Shaping a nanobody against BAF

How does a binder grip a largely oily patch that has charged residues along its edges? This site on BAF nuclear assembly factor 1 posed that problem, with aromatic and aliphatic side chains on its helices and a mix of nonpolar, acidic and basic ones in the adjoining loops. All structures and binding outcomes here were computed, not measured in the lab.

Target sequence: MCCARNSTACTALTLSNQAKYFTGVVVFDSKETMSSTSQKHKDFVAEPMGEKPVMALAGIGEVLGKRLEDKGFDKAYVVLGQFLVLKKDEELFRDWLKDTCGANVKQQGDCYGCLKEWCDAFL

Starting nanobody: QWQLVESGGGLVQAGGSLRLSCTASGFTFSGSILGWYRQTAGNEREWVAFILPNGITLYADSVKGRFTISRDNAKNTVYLQMNSLKPEDTAVYYCAALPLGYEDYPGGGGFYWGQGTPVTVSS

Backbone model:
Amino acid sequence: MCCARNSTACTALTLSNQAKYFTGVVVFDSKETMSSTSQKHKDFVAEPMGEKPVMALAGIGEVLGKRLEDKGFDKAYVVLGQFLVLKKDEELFRDWLKDTCGANVKQQGDCYGCLKEWCDAFL
Amino acid sequence: QWQLVESGGGLVQAGGSLRLSCTASGFTFSGSILGWYRQTAGNEREWVAFILPNGITLYADSVKGRFTISRDNAKNTVYLQMNSLKPEDTAVYYCAALPLGYEDYPGGGGFYWGQGTPVTVSS
């Protein structure tokens, strides 16, 4: 059971810190940590997101992408905005994604991990 | 040279209004997430509002309904209209920009920050 109690005053815990800067080459410290099995994940975190569509995010396919688009989340940067509003909190973001577009546990994790890694590299 | 310059801060009575402005030079706002943060002594900067490249606005709960963020891309300027001010709104207000595209990443990422404009709301 992932997180059933997620609305109480979650303080963003910033234990941060992976590789914060990329120079156009992704450097992996551990295969399990960096071994996203999704090519979408690798492609997304390799460069600034620009105007990429929401489907460019790992875990967001055609079905979830359409649902997000219908609610105004047509670009990856709109989802990034929401992620930043939630202070990059994993539990809050996963719940929001489930509530907004019906993402399952795997899709929530893939999208969260993709955004977190992107932020660690470019923020 | 990339710069953000805030203006419009000052002393105001509770219930009053102020309009903050932030003008960029050296890059264009159109591809950036723009925002306002605020900071009291001894605390981390607190997010206040974002405006996204597509015009979507996001607000912290503590200011929702009282503050309005807007931008004028032709003037490279972002605004924060602050109405119904409370003593709790007393802080130094910082303009922030997060570039999202390649030409917007001259120095390796992260938010670009202004030097801040102090706002004091007296009771």

Numbering runs sequentially along each chain and follows no antibody scheme. Each candidate was made from the working design, the best so far, and compared with it. Changed positions always belong to the nanobody, whose binding loops are called CDRs.

The first candidate combined P to G at position 53, in CDR2, with F to Y at position 111, in CDR3. The proline had rested on target Y77, and the phenylalanine had grazed target L84. The takeaway was that predicted binding deteriorated sharply, so the starting design stayed. No reliable binding arrangement emerged. Glycine may have loosened the loop, though either change could have been responsible.

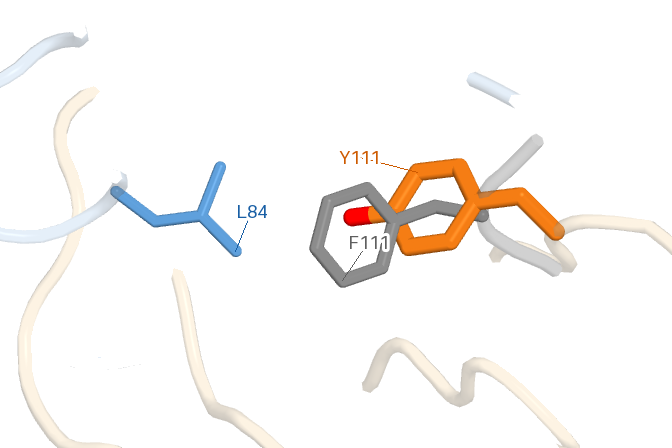
F to Y at position 111, overlaid on the earlier pose near target L84, with the old side chain gray, the new one orange and target residues blue. Throughout, dashed lines are the polar contacts of just the one model drawn; some don't hold up in repeat predictions, and the text doesn't count them.

Next came N to F at position 54, in CDR2, where asparagine lay against target Y77 and formed a backbone hydrogen bond with it. Once phenylalanine was introduced, the nanobody became a far weaker binder in the prediction. It could not be placed with confidence, perhaps because a large nonpolar ring suited this spot poorly compared with a compact amide.

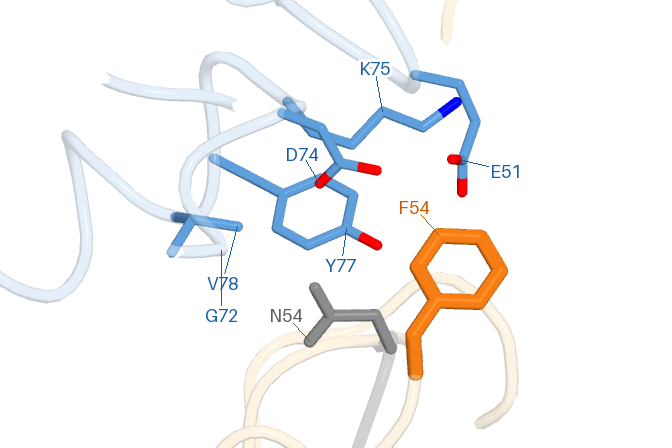
N to F at position 54, overlaid on the earlier pose near target D74, Y77 and V78.

Y to L at position 105 replaced a CDR3 ring that lay on target P48 and F122. The computed result was essentially no change in binding, and tyrosine stayed. Leucine reached only P48, while nanobody F111 settled onto target L84, suggesting that the ring's contact with F122 was replaceable.

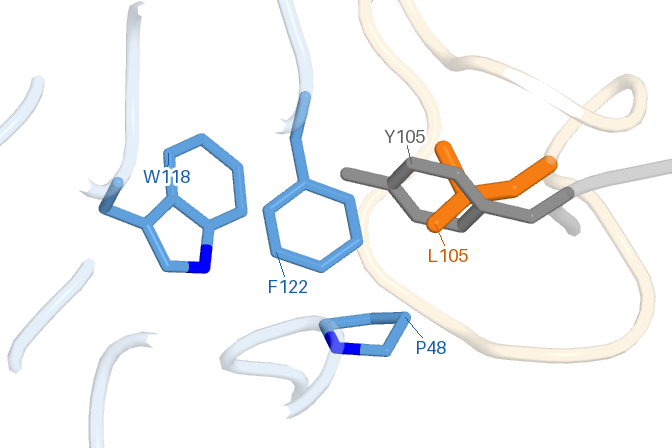
Y to L at position 105, with target P48, W118 and F122.

Y to V at position 102 removed a CDR3 tyrosine that hydrogen-bonded to target E47 and leaned on E47 and P48. Binding was expected to be on par with the working design's, and the change was not kept. Valine made no lasting target contact, so the tyrosine's interactions probably added little.

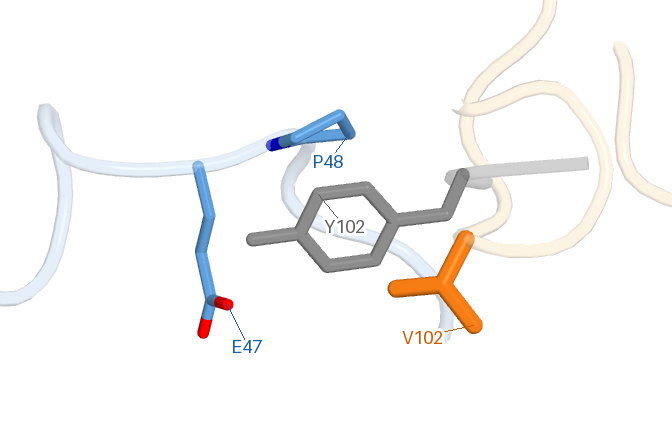
Y to V at position 102, with target E47 and P48.

Another candidate paired F to L at position 50, in CDR2, with G to Y at position 108, in CDR3. The phenylalanine had covered target L84 and V85, while the glycine had no consistent partner. Against the working design, the pair was predicted to be far weaker. The nanobody shifted, with its L50 retaining only target V85, its Y108 brushing target L123 and its F111 meeting target L84. Either lost ring surface or added bulk could have spoiled the fit.

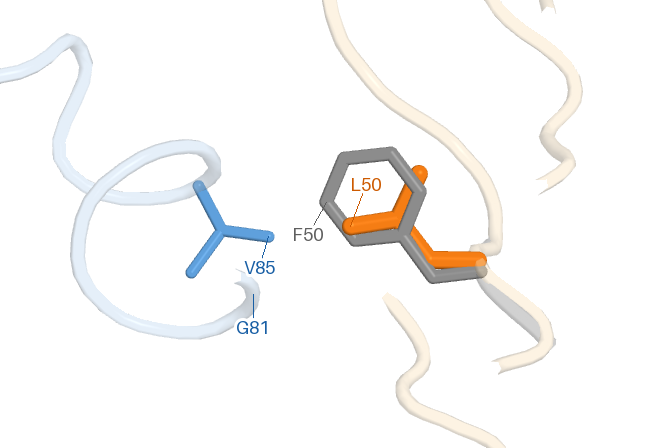
F to L at position 50, with the old binder overlaid on the new pose near target G81 and V85.

F to E at position 111 put an acid in place of the ring that grazed target L84. Modelled in the complex, this variant was seemingly a weaker binder. Glutamate lay against target L123, and nanobody L100 gained contact with target M49. Placing a charge among leucines probably cost more than those contacts returned.

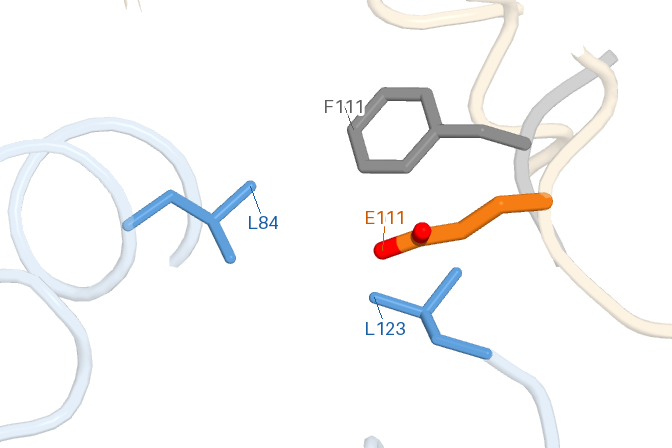
F to E at position 111, with target L84 and L123.

I to L at position 33, in CDR1, came with N to I at position 54. The old isoleucine had touched target L80, and the asparagine had bonded to target Y77. Predicted binding deteriorated greatly, and no dependable complex emerged. This echoed the earlier loss of N54, although the CDR1 change may have contributed.

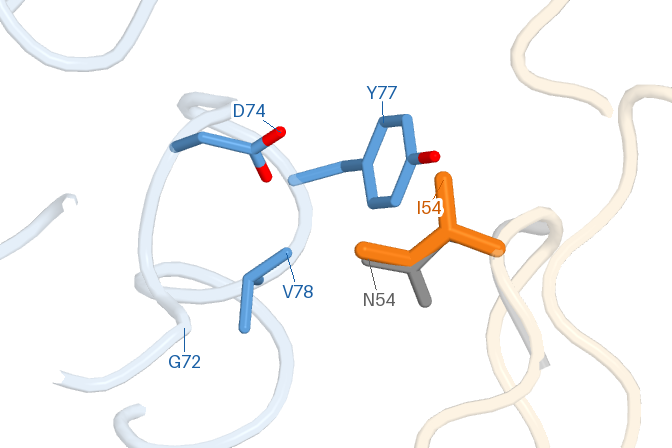
N to I at position 54, overlaid on the earlier pose near target D74, Y77 and V78.

Within CDR3, L to Y at position 98 accompanied G to S at position 108. The leucine had rested on target L123, and the glycine had made no stable contact. With both introduced, the modelled nanobody became a weaker binder. Tyrosine still met L123 and serine remained free, but the pose moved and nanobody Y102 lost its hydrogen bond to target E47. A bulkier side chain or a less flexible loop might explain the movement.

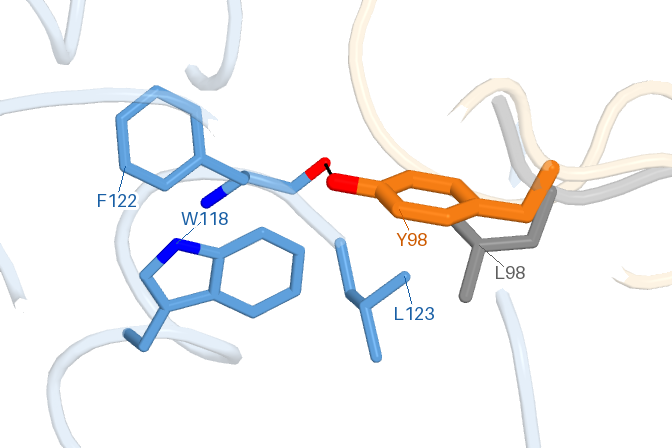
L to Y at position 98, with the old binder overlaid on the new pose near target W118, F122 and L123.

G to E at position 110 altered a CDR3 glycine whose backbone hydrogen-bonded to that of target F122. The prediction was a far worse binder. The nanobody repositioned, leaving glutamate only skimming F122. Glycine fits tight spaces and unusual backbone angles, and the loop may have relied on either ability.

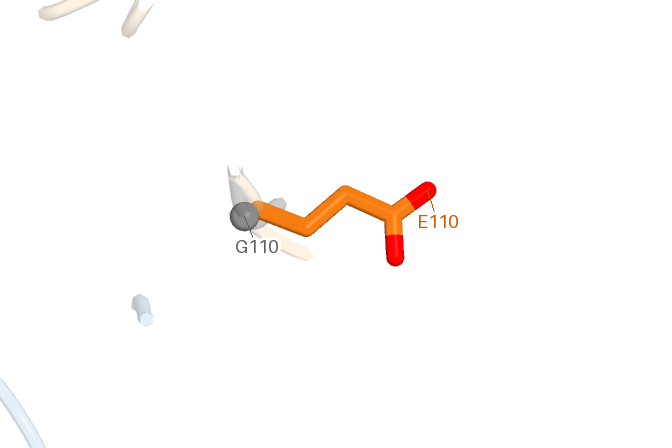
G to E at position 110, with the old binder overlaid on the new pose and no target residue near enough to draw.

I to M at position 56 changed a CDR2 residue resting on target V78. Expected binding was level with the working design's, so isoleucine remained. Methionine kept V78 and also reached target G72, apparently too small an addition to matter.

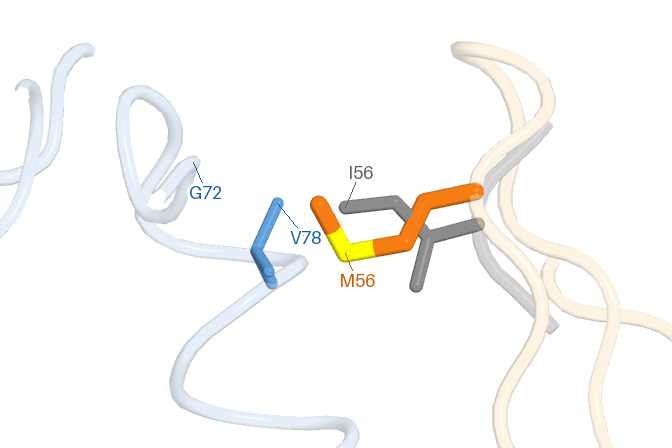
I to M at position 56, with target G72 and V78.

Y to H at position 102 again replaced the tyrosine on target E47 and P48. Against the working design, it was computed to be about equivalent and was not adopted. Histidine, another polar ring, preserved both the packing and the hydrogen bond, while nanobody F111 closed onto target L84. Since valine had fared similarly, the position appeared tolerant.

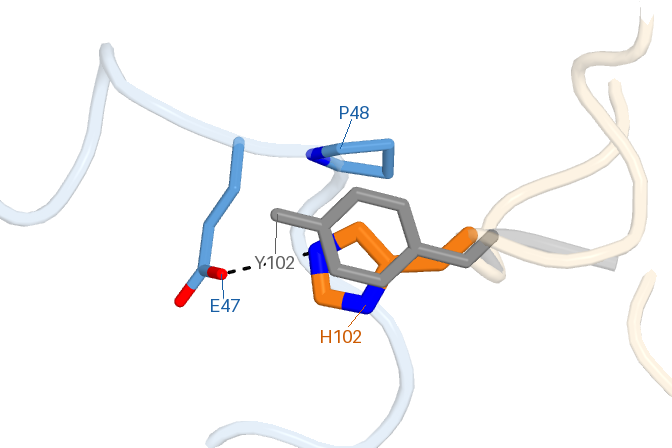
Y to H at position 102, with target E47 and P48.

P to R at position 53 and I to S at position 56 replaced residues lying on target Y77 and V78, respectively. In the model, this variant seemed a far weaker binder, with no trustworthy placement. Both changes exchanged nonpolar side chains for polar ones, plausibly undermining CDR2's hold on the helix.

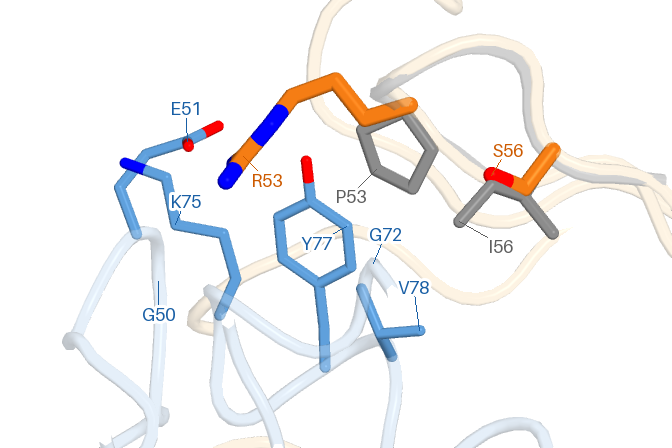
P to R at position 53 and I to S at position 56, overlaid on the earlier pose near target E51, Y77 and V78.

P to Y at position 53 and N to W at position 54 changed neighbours that both touched target Y77. Here predicted binding deteriorated steeply. The arrangement was too uncertain to read contacts from, but two large rings may have overcrowded this turn.

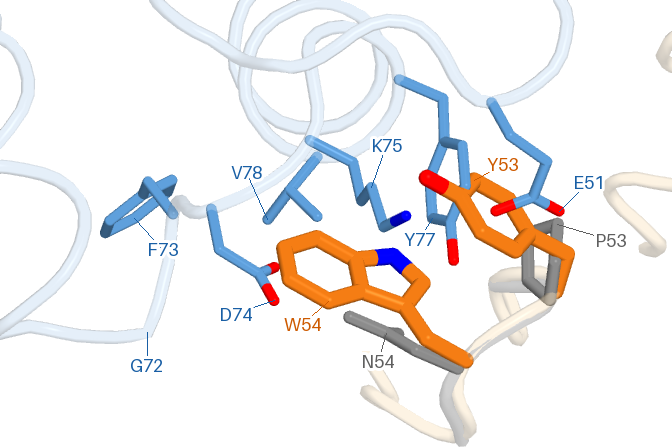
P to Y at position 53 and N to W at position 54, overlaid on the earlier pose near target D74, Y77 and V78.

N to Y at position 54 and G to A at position 110 affected the residues hydrogen-bonded to target Y77 and F122, respectively. Once both were in place, the nanobody became a far weaker predicted binder, lacking any convincing pose. Each position had already been sensitive alone, so either change might have sufficed.

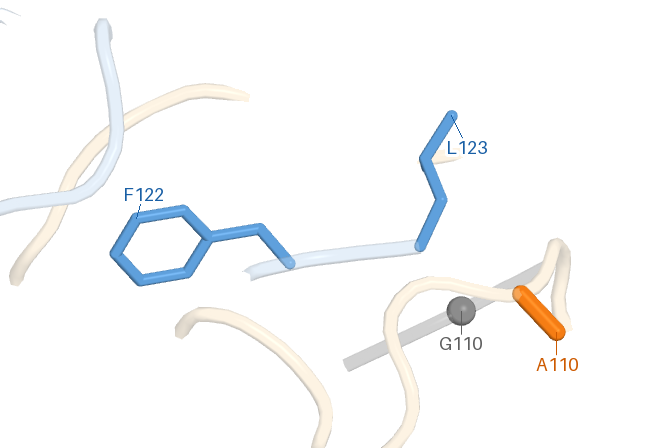
G to A at position 110, overlaid on the earlier pose near target F122 and L123.

Y to P at position 102 and Y to R at position 105 were then made, still on the starting sequence. The first tyrosine had engaged target E47 and P48, the second target P48 and F122. The prediction was a better binder, and this became the working design. Proline only brushed P48, arginine lightly touched P48 and F122, and nanobody G110 lost its backbone bond to F122. These contacts did not explain the gain. Proline may have stiffened CDR3, or arginine may have complemented the target's acidic E47, but neither change was tested alone.

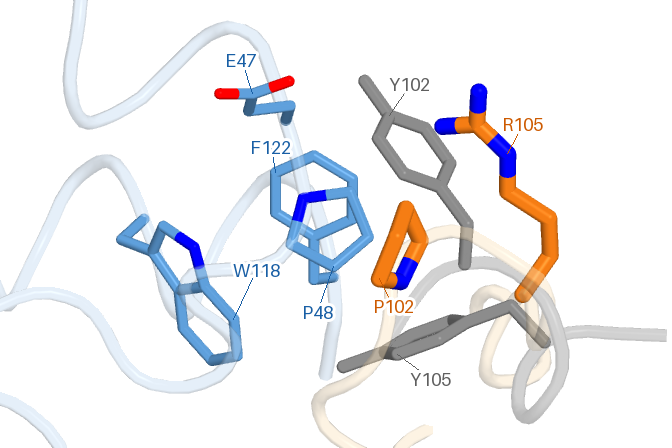
Y to P at position 102 and Y to R at position 105, with target E47, P48, W118 and F122.

On that background, L to W at position 52, in CDR2, joined G to P at position 107, in CDR3. The leucine had sat against target Y77 and V78, while the glycine had no regular contact. Binding was expected to be far weaker than the working design's, and both changes were dropped. The complex could not be modelled reliably. Tryptophan may have been too large, or proline may have distorted its loop.

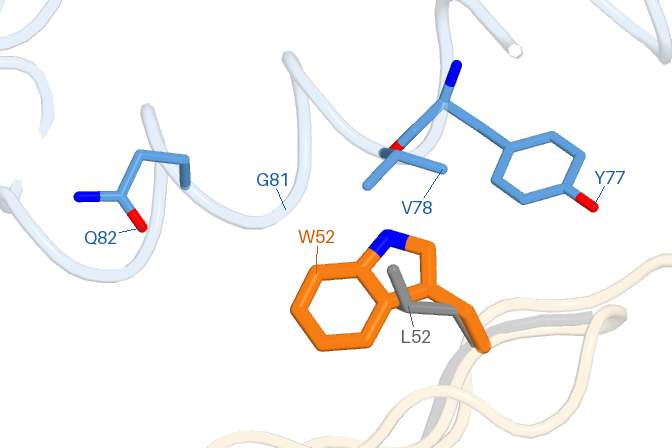
L to W at position 52, overlaid on the earlier pose near target Y77, V78, G81 and Q82.

L to F at position 52 replaced the same leucine on target Y77 and V78. Against the working design, it was predicted to be stronger and was kept. Phenylalanine held both contacts and extended to target G81, whose lack of a side chain probably left room for a flat ring. Nanobody N54 gained a hydrogen bond to target D74, nanobody F50 traded target L84 for G81, and nanobody L58 released target G81 and V85.

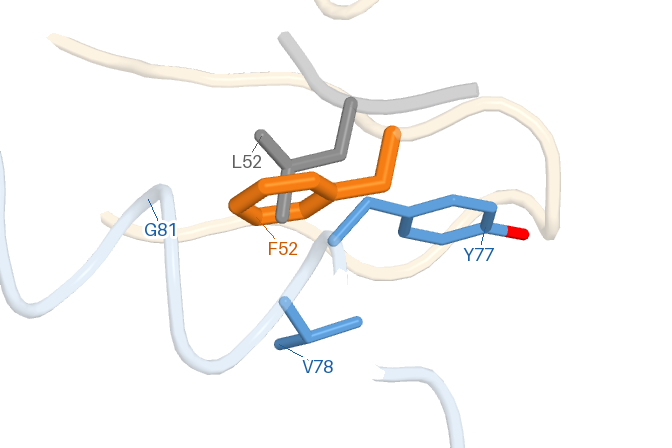
L to F at position 52, with target Y77, V78 and G81.

That candidate was the best overall. Carrying F52, P102 and R105, it had a confidently modelled interface and was predicted to bind far better than the starting nanobody.

Final nanobody: QWQLVESGGGLVQAGGSLRLSCTASGFTFSGSILGWYRQTAGNEREWVAFIFPNGITLYADSVKGRFTISRDNAKNTVYLQMNSLKPEDTAVYYCAALPLGPEDRPGGGGFYWGQGTPVTVSS

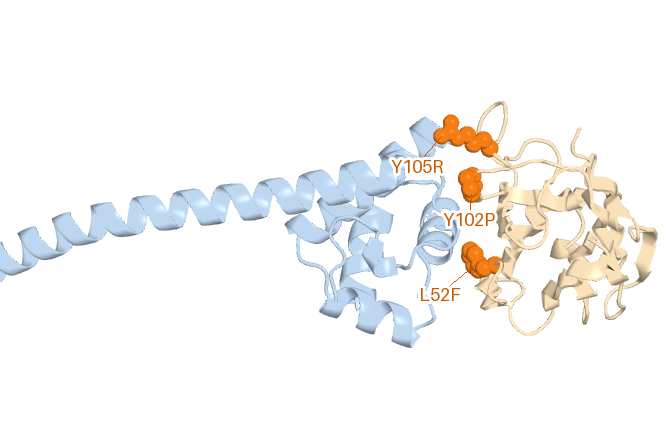
The final complex, with the target pale blue, the nanobody pale orange and side chains that differ from the start as orange spheres.

For this target, the predictions favored aromatic cover over the helical surface at Y77, V78, G81 and V85, supplied by nanobody W47, F50 and F52. Beside it they favored the nanobody's rigid P53 and small, polar N54, the latter bonding to target D74 and Y77. In CDR3, nonpolar side chains carried the contacts, with L98 on target L123, F111 on target L84, and L100 on target M49 and Y77 while its backbone bonded to target G50. The nanobody's framework E44 formed a salt bridge with target K87, though that position was never varied.

Nanobody positions 102 and 105 offered room for change, with proline and arginine favored as a pair, and position 56 accepted either isoleucine or methionine. Glycine was preferred at 110, even though its hydrogen bond appeared dispensable. The predictions argued against bulky nonpolar residues at 54, an acid at 110 or 111 and, on the evidence of paired changes only, replacing P53 or shrinking F50.